# A nanobody at the surface of GreAB

The target is transcription elongation factor GreAB from a Chitinophagaceae bacterium.

Target sequence: MLTQQKPIVLSKQDHGLITEYLRNGTWLKPSDQPNAIQLEAELKRAEIVDNSDLPSDVVSLNSSVTVKEMRSGSRMTLKIVIPELANVKEKRISILSPIGTALIGFRKADVVQWTVPSGEKTFLIEDVKHETARAMS

Starting nanobody sequence: QVQLQESGGGLVQAGGSLRLSCVASGRSFSGDVTVWFRQAPGKERKFVAAILGTITQYAESVKGRFTISRDNAKNTVHLQMNSLKPEDTAVYYCHSAEANREPSYWGKGTQVTVSS

Predicted complex (target, then binder):
């Protein structure tokens, strides 16, 4: 391999929580299985840091992420959450969704690309903002 | 070894223009998303403009005043900054990356100071 891909960066807390959700399997729809498999592989390679050492520009659970889709120019701000807290109307997106899986553990300025039925989409992570407490709702 | 080097910054009066350049060595820009970010004192780095191939994107605050472009022959990305305002004062950083887990690169930054 000429270029080694960099690992995602996660806090101990987030890594543990996401791992537990994947191992229990109780919220996986059949359509989520490919994303769950990909996320499990990424978790095995993740750079795990203490909660206090997580860089402020890393996409984590409950952070607000602003992305720009390069082709369309569409800009959206969303929060990546555990599945039970997902609510599309409030822009809370499940970690097990395609976009949640694609973004977790990346940093501001990173470029994320994945293939959807309509073609390949390229997103620039414009901004990441962290909240100090996790919401149950 | 990949390096990005910005140039073209300086002191300019409000209403003036500057042209920034970002030159890559050890890597071609042609497959990358190349982005200008800026950082004012005490503030976070903020997105300014991005280019991917012929696709360009801008922060709302700079649309109509700034133009990003790429010169493939010189492996250089430019930021033409017109109608400069004191609010544009910042260190401007060039960043370039392929998608996903591929390595990405920051330049060291170039200072732009717009006096009123």
């Amino acid at each position: 391999m000429l270029t080694q891909q960099k690992p995602i960066v996660l806090s101990k807390q987030d890594h543990g929580l996401i791992t537990e959700y994947l191992r229990n399997g109780t919220w996986l729809k059949p359509s989520d299985q490919p994303n769950a498999i990909q996320l499990e592989a990424e978790l095995k390679r993740a750079e795990i840091v203490d909660n206090s050492d997580l860089p402020s520009d890393v996409v984590s659970l409950n952070s607000s992420v602003t992305v720009k889709e390069m082709r369309s120019g569409s800009r959206m701000t969303l929060k990546i959450v555990i599945p039970e807290l997902a609510n599309v109307k409030e822009k809370r997106i499940s970690i097990l969704s395609p976009i949640g899986t694609a973004l977790i553990g990346f940093r501001k300025a990173d470029v994320v690309q994945w293939t959807v039925p309509s073609g390949e989409k390229t997103f620039l992570i414009e901004d990441v903002k962290h909240e100090t407490a996790r919401a149950m709702s | 070894q990949v390096q990005l080097q910005e140039s073209g910054g300086g002191l300019v009066q409000a209403g003036g223009s500057l042209r920034l350049s970002c030159v890559a060595s050890g890597r071609s820009f042609s497959g990358d998303v190349t982005v200008w970010f800026r950082q004012a004192p005490g503030k976070e780095r903020k997105f300014v403009a991005a280019i991917l191939g012929t696709i360009t994107q801008y922060a709302e605050s700079v649309k109509g005043r700034f133009t990003i472009s790429r010169d493939n022959a010189k492996n250089t990305v430019h930021l033409q900054m017109n109608s400069l305002k004191p609010e544009d004062t910042a260190v401007y950083y060039c960043h370039s990356a392929e998608a996903n887990r591929e390595p990405s690169y920051w330049g060291k930054g170039t200072q732009v100071t717009v006096s009123s």

Every structure and binding effect described here is a prediction, presumably a reasonable guess, and none has been measured.

## The CDR3 and CDR2 loops

The first design swaps R to L at position 101, in CDR3 (numbering is sequential along each chain). R101 forms a salt bridge with target E42, rests against Q5 and F106, and shares a backbone hydrogen bond with K6. Computed binding goes down sharply. No reliable complex emerges, possibly because leucine lacks arginine's reach and polar tip.

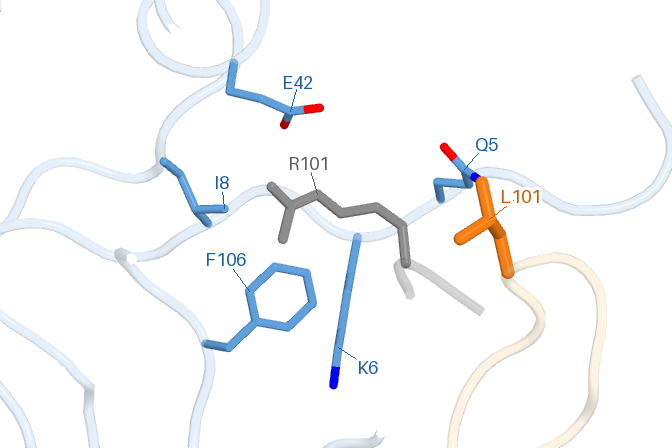
R to L at position 101, laid onto the earlier pose near target Q5, K6, E42 and F106, with the old side chain gray, the new one orange and target residues blue. Throughout, dashed lines are the polar contacts of just the one model drawn; a bond that most other predictions lack is treated as absent in the text.

In CDR2, the swap of L to W at position 52 enlarges a side chain that lies against target M70. This design is expected to be a much weaker binder than the start. It cannot be placed on the target with confidence, so no contacts explain the loss.

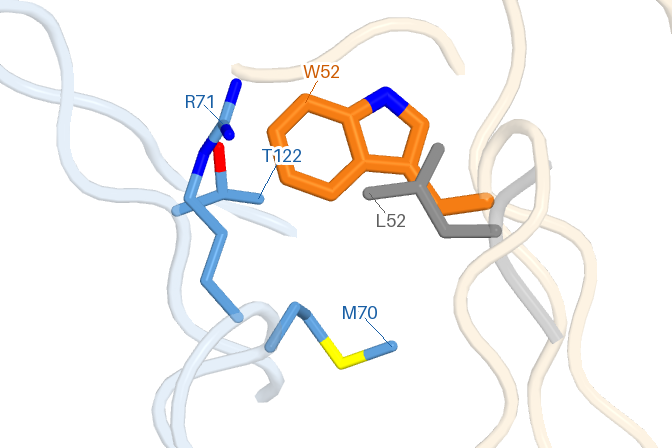
L to W at position 52, with target M70, R71 and T122.

Next comes N to Q at position 100. This CDR3 asparagine pairs its backbone with that of target V111, and both touches Q113 and hydrogen-bonds to its backbone. Computed binding falls steeply, leaving no dependable pose. Glutamine's extra methylene may carry the amide past its partner.

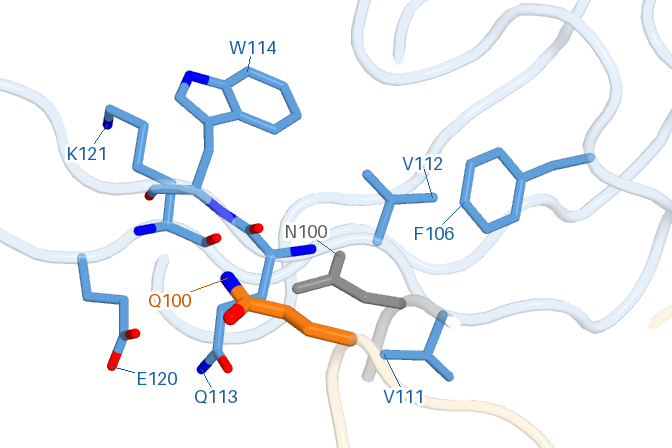
N to Q at position 100, laid onto the earlier pose near target V111, V112 and Q113.

The swap of E to M at position 98 replaces a CDR3 residue that only grazes target V111. The result is expected to be a stronger binder, and M98 is carried forward in the best design so far. Methionine also just grazes V111, so direct contacts do not explain the gain. Removing the charge may influence how the loop settles.

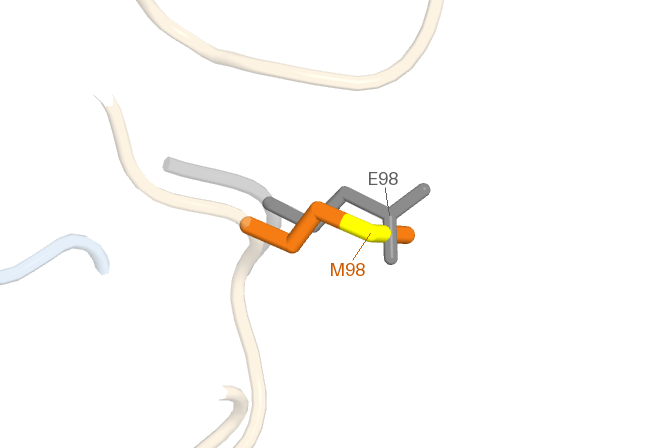
E to M at position 98, with no target residue close enough to draw.

Further along CDR3, E to S at position 102 shortens a residue in faint contact with target T3, Q5 and K6. Computed binding is about level, and E102 stays. Serine brushes only K6, suggesting that the glutamate side chain contributes little here.

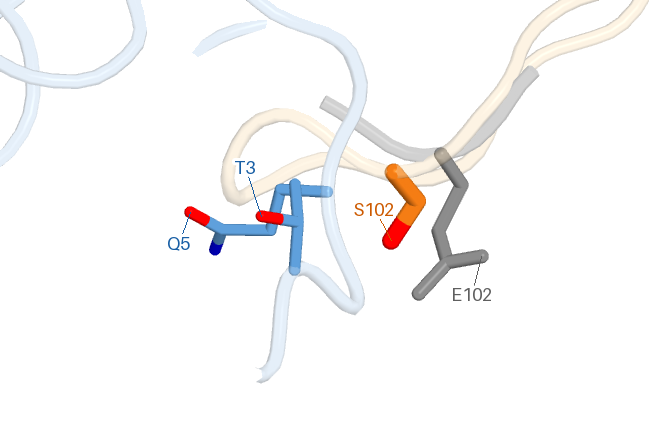
E to S at position 102, with target T3 and Q5.

Another design swaps S to H at position 104, where serine hydrogen-bonds to target K6. Computed binding goes down. Histidine touches and hydrogen-bonds to both K6 and D110, and binder N100 gains contact with target V112. However, binder R101 loses its packing against target Q5 and E42 and its backbone bond to K6. The larger ring seems to gain contacts at a neighbor's expense.

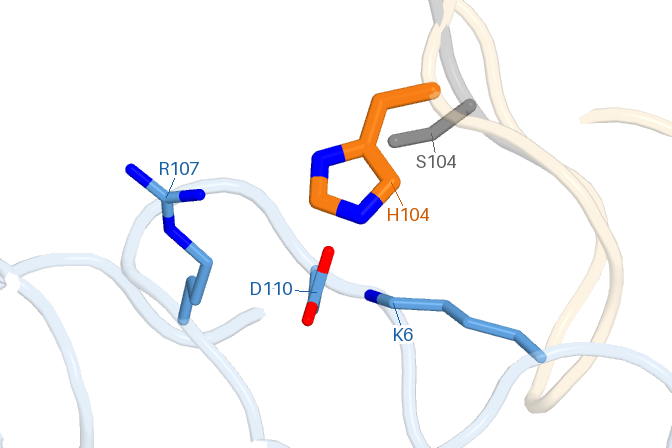
S to H at position 104, with target K6, R107 and D110.

## Around target K68, M70 and A109

The swap of Q to N at position 57 shortens a CDR2 residue that lies against target K68 and M70 and hydrogen-bonds to the M70 backbone. The design is expected to be a weaker binder. Asparagine keeps only K68, probably because it cannot reach M70. Elsewhere, binder E102 gains contact with target T3, while binder A99 loses target V111.

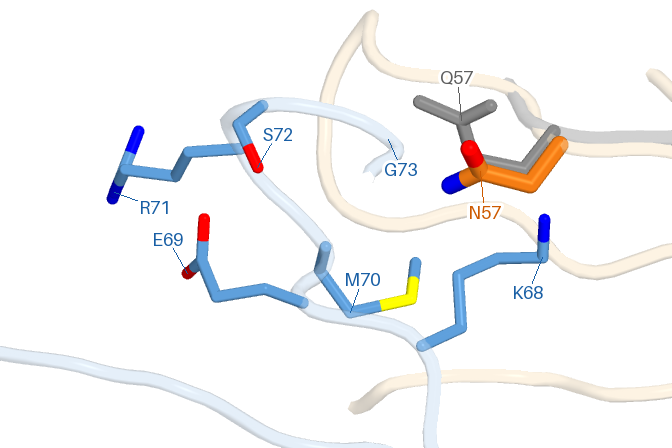
Q to N at position 57, with target K68, E69, M70 and R71.

In the framework, H to F at position 95 alters a ring that sits against target A109. Computed binding drops a long way. With no trustworthy pose the cause is uncertain, but the site may need histidine's smaller size or its polar nitrogens.

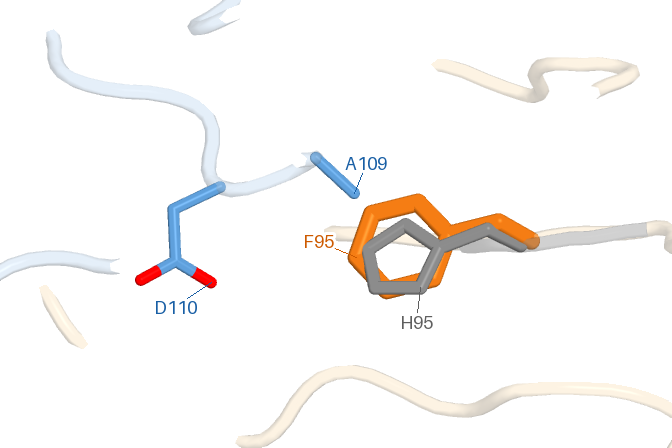
H to F at position 95, with target A109 and D110.

Back in CDR2, I to L at position 51 changes a residue that scarcely meets target M70. Computed binding is essentially unchanged, so I51 remains. Leucine is equally peripheral, which probably makes the different branching unimportant.

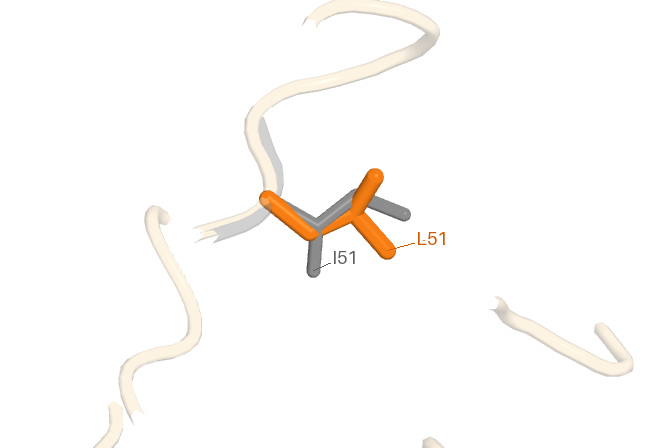
I to L at position 51, with no target residue close enough to draw.

The swap of Y to K at position 58 puts a positive charge where CDR2 skims target K68. The design is expected to bind about as well as the best design so far, which stands. Lysine also only skims K68, apparently too distantly for repulsion to matter.

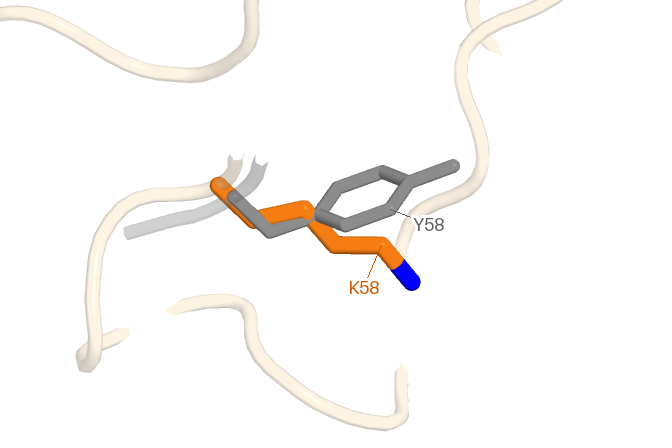
Y to K at position 58, with no target residue near enough to show.

## The edges of the interface

The next design swaps A to M at position 99, where the CDR3 alanine contacts target V111 and Q113. Computed binding holds steady, and the swap is not kept. Methionine retains Q113 but trades V111 for T122, plausibly an even exchange.

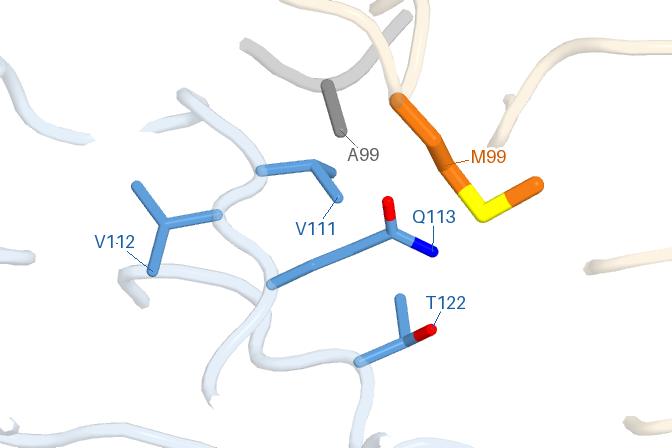
A to M at position 99, with target V111, Q113 and T122.

With Y to D at position 58, a negative charge replaces the tyrosine that skims target K68. Computed binding hardly moves, and Y58 stays. Aspartate makes the same marginal contact. Since neither charge makes a difference, this side chain probably lies outside the working interface.

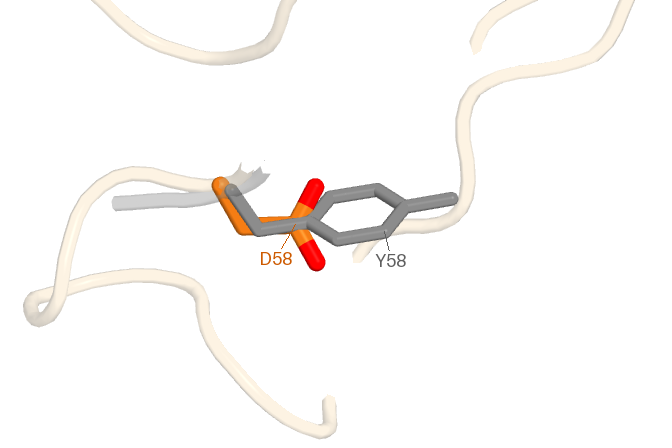
Y to D at position 58, with no target residue near enough to show.

The swap of E to D at position 102 preserves the charge of the glutamate that brushes target T3, Q5 and K6. This design is expected to be a comparable binder and is not carried forward. Aspartate brushes only Q5, and binder R101 loses its contact with target Q5 and its backbone bond to K6. Those losses appear tolerable, so they alone are unlikely to explain the result with H104.

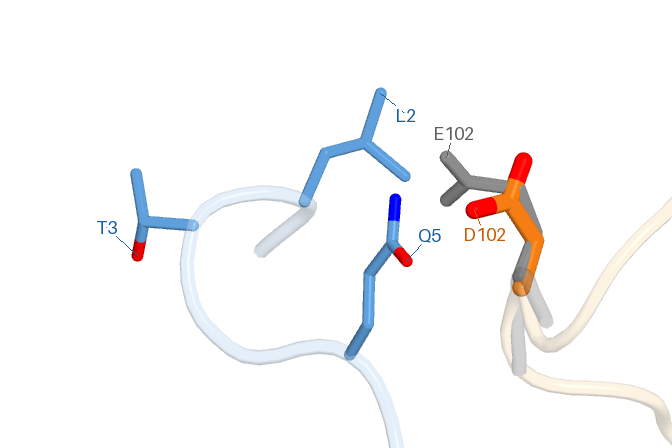
E to D at position 102, with target L2, T3 and Q5.

## The patch between target M70 and T122

Now comes L to Y at position 52. In the best design so far, this leucine touches both M70 and T122 of the target. Computed binding stays about the same, and tyrosine is not adopted. It meets the same partners, while binder A50 loses target M70, so the ring seems to offer no net benefit.

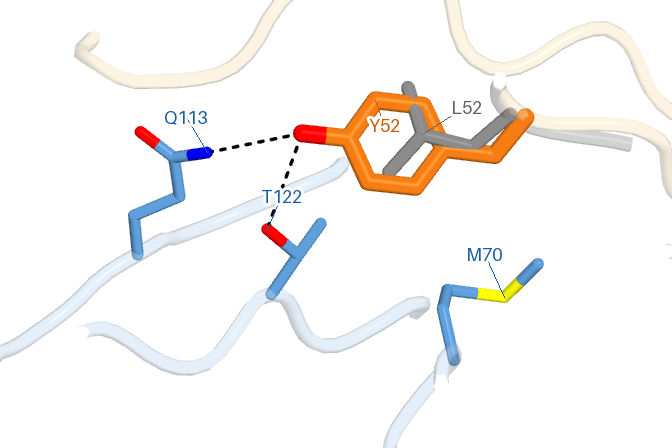
L to Y at position 52, with target M70, Q113 and T122.

The swap of L to W at position 52 returns, now alongside M98, replacing the leucine that touches target M70 and T122. Computed binding goes up, and W52 joins the best design so far. Tryptophan keeps both partners and reaches target R71, where its broad ring may suit the long arginine side chain. Binder S104 gains a hydrogen bond to target D110, while binder A50 and A99 lose target M70 and V111, respectively. Only M98 distinguishes this design from the earlier tryptophan design, so the predicted effect depends on the surrounding sequence, in a way the contacts do not explain.

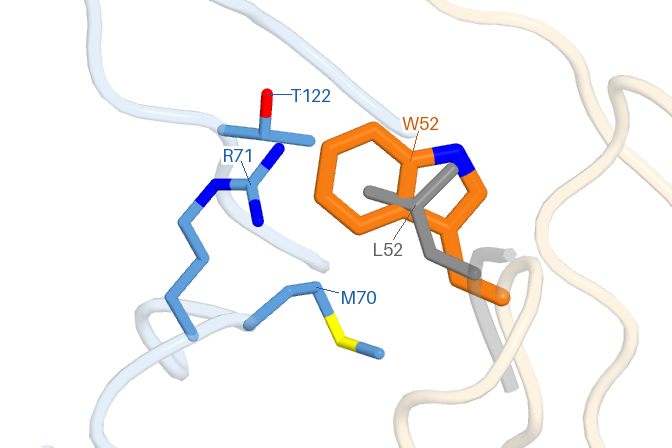
L to W at position 52, with target M70, R71 and T122.

## CDR3 between the target's strand and N-terminus

Another design swaps A to P at position 99, where alanine now contacts only target Q113. It is expected to be a stronger binder, and P99 is kept with M98 and W52. Proline touches both V111 and Q113. Binder N100 gains a backbone bond with target K6, binder R101 bonds to the backbone of target T3, and binder A50 regains target M70. In exchange, binder V33 and A97 lose target M70 and V111, respectively, and binder H95 loses a hydrogen bond to the backbone of target A109. Proline's restricted backbone may hold CDR3 in a shape that fits both stretches of the target.

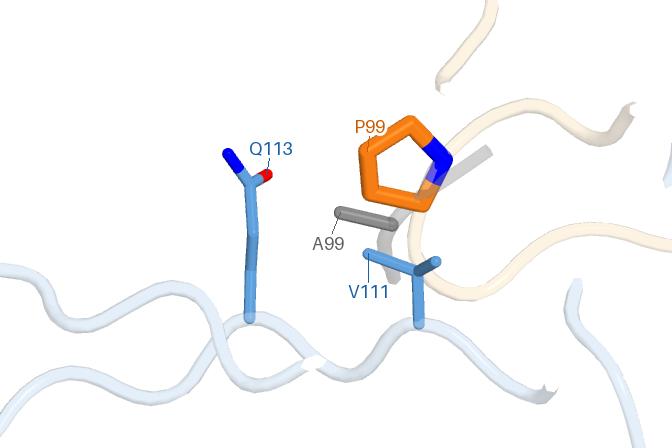
A to P at position 99, with target V111 and Q113.

In this setting, R to L at position 101 replaces an arginine that hydrogen-bonds to target T3 and lies along T3, Q4 and Q5. Computed binding goes down greatly, and R101 stays. The nanobody shifts, and leucine finds no consistent partner. Arginine has no salt bridge to target E42 here, which suggests that its length and hydrogen bonding matter in their own right.

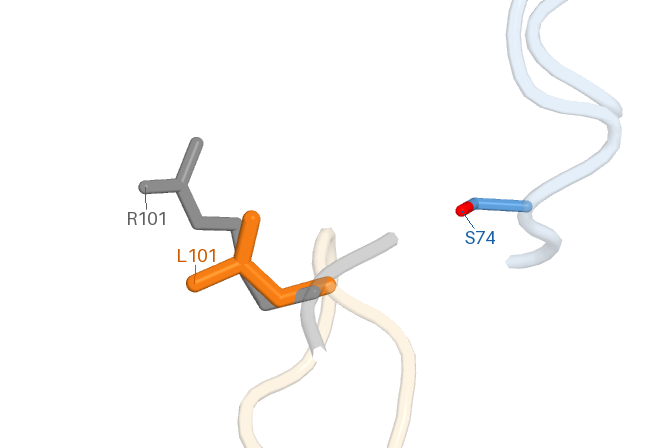
R to L at position 101, with the old binder laid onto the new pose and target S74 drawn.

## The interface as a whole

The best design overall combines W52, M98 and P99, and is expected to be a much stronger binder than the start, with a confidently predicted interface.

Final sequence: QVQLQESGGGLVQAGGSLRLSCVASGRSFSGDVTVWFRQAPGKERKFVAAIWGTITQYAESVKGRFTISRDNAKNTVHLQMNSLKPEDTAVYYCHSAMPNREPSYWGKGTQVTVSS

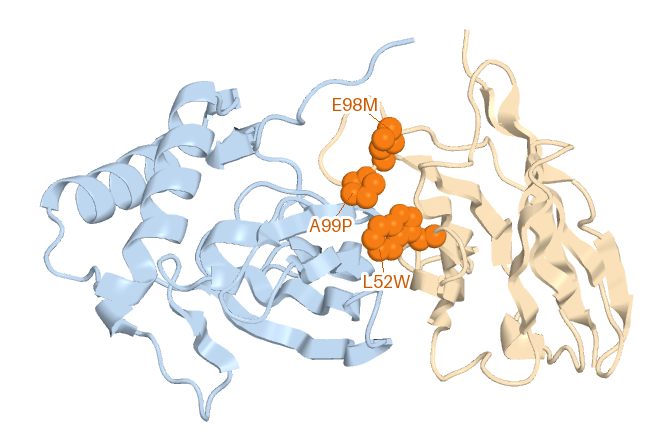
The whole final complex, with the target pale blue, the binder pale orange and side chains that differ from the start as orange spheres.

The predictions favor a CDR3 that bridges the target's V111 to Q113 strand and its N-terminal loop. This calls for a rigid proline at 99, a short amide at 100, a long, hydrogen-bonding arginine at 101 and a small serine at 104. Methionine is preferred to glutamate at 98, despite minimal contact. In CDR2, they favor covering target M70, with glutamine at 57 to reach its backbone and tryptophan at 52 to extend to target R71, provided M98 is present.

The framework completes the modelled interface. Binder V35 and F47 meet target L124, binder F37, H95 and W106 surround target A109, and binder E44 forms salt bridges with target K108 and K129. Of these positions, only 95 is tested.

Binder positions 51, 58 and 102 tolerate the swaps tried, without predicted gain. The predictions argue against leucine at 101, a longer amide at 100, a shorter one at 57, phenylalanine at 95 and histidine at 104.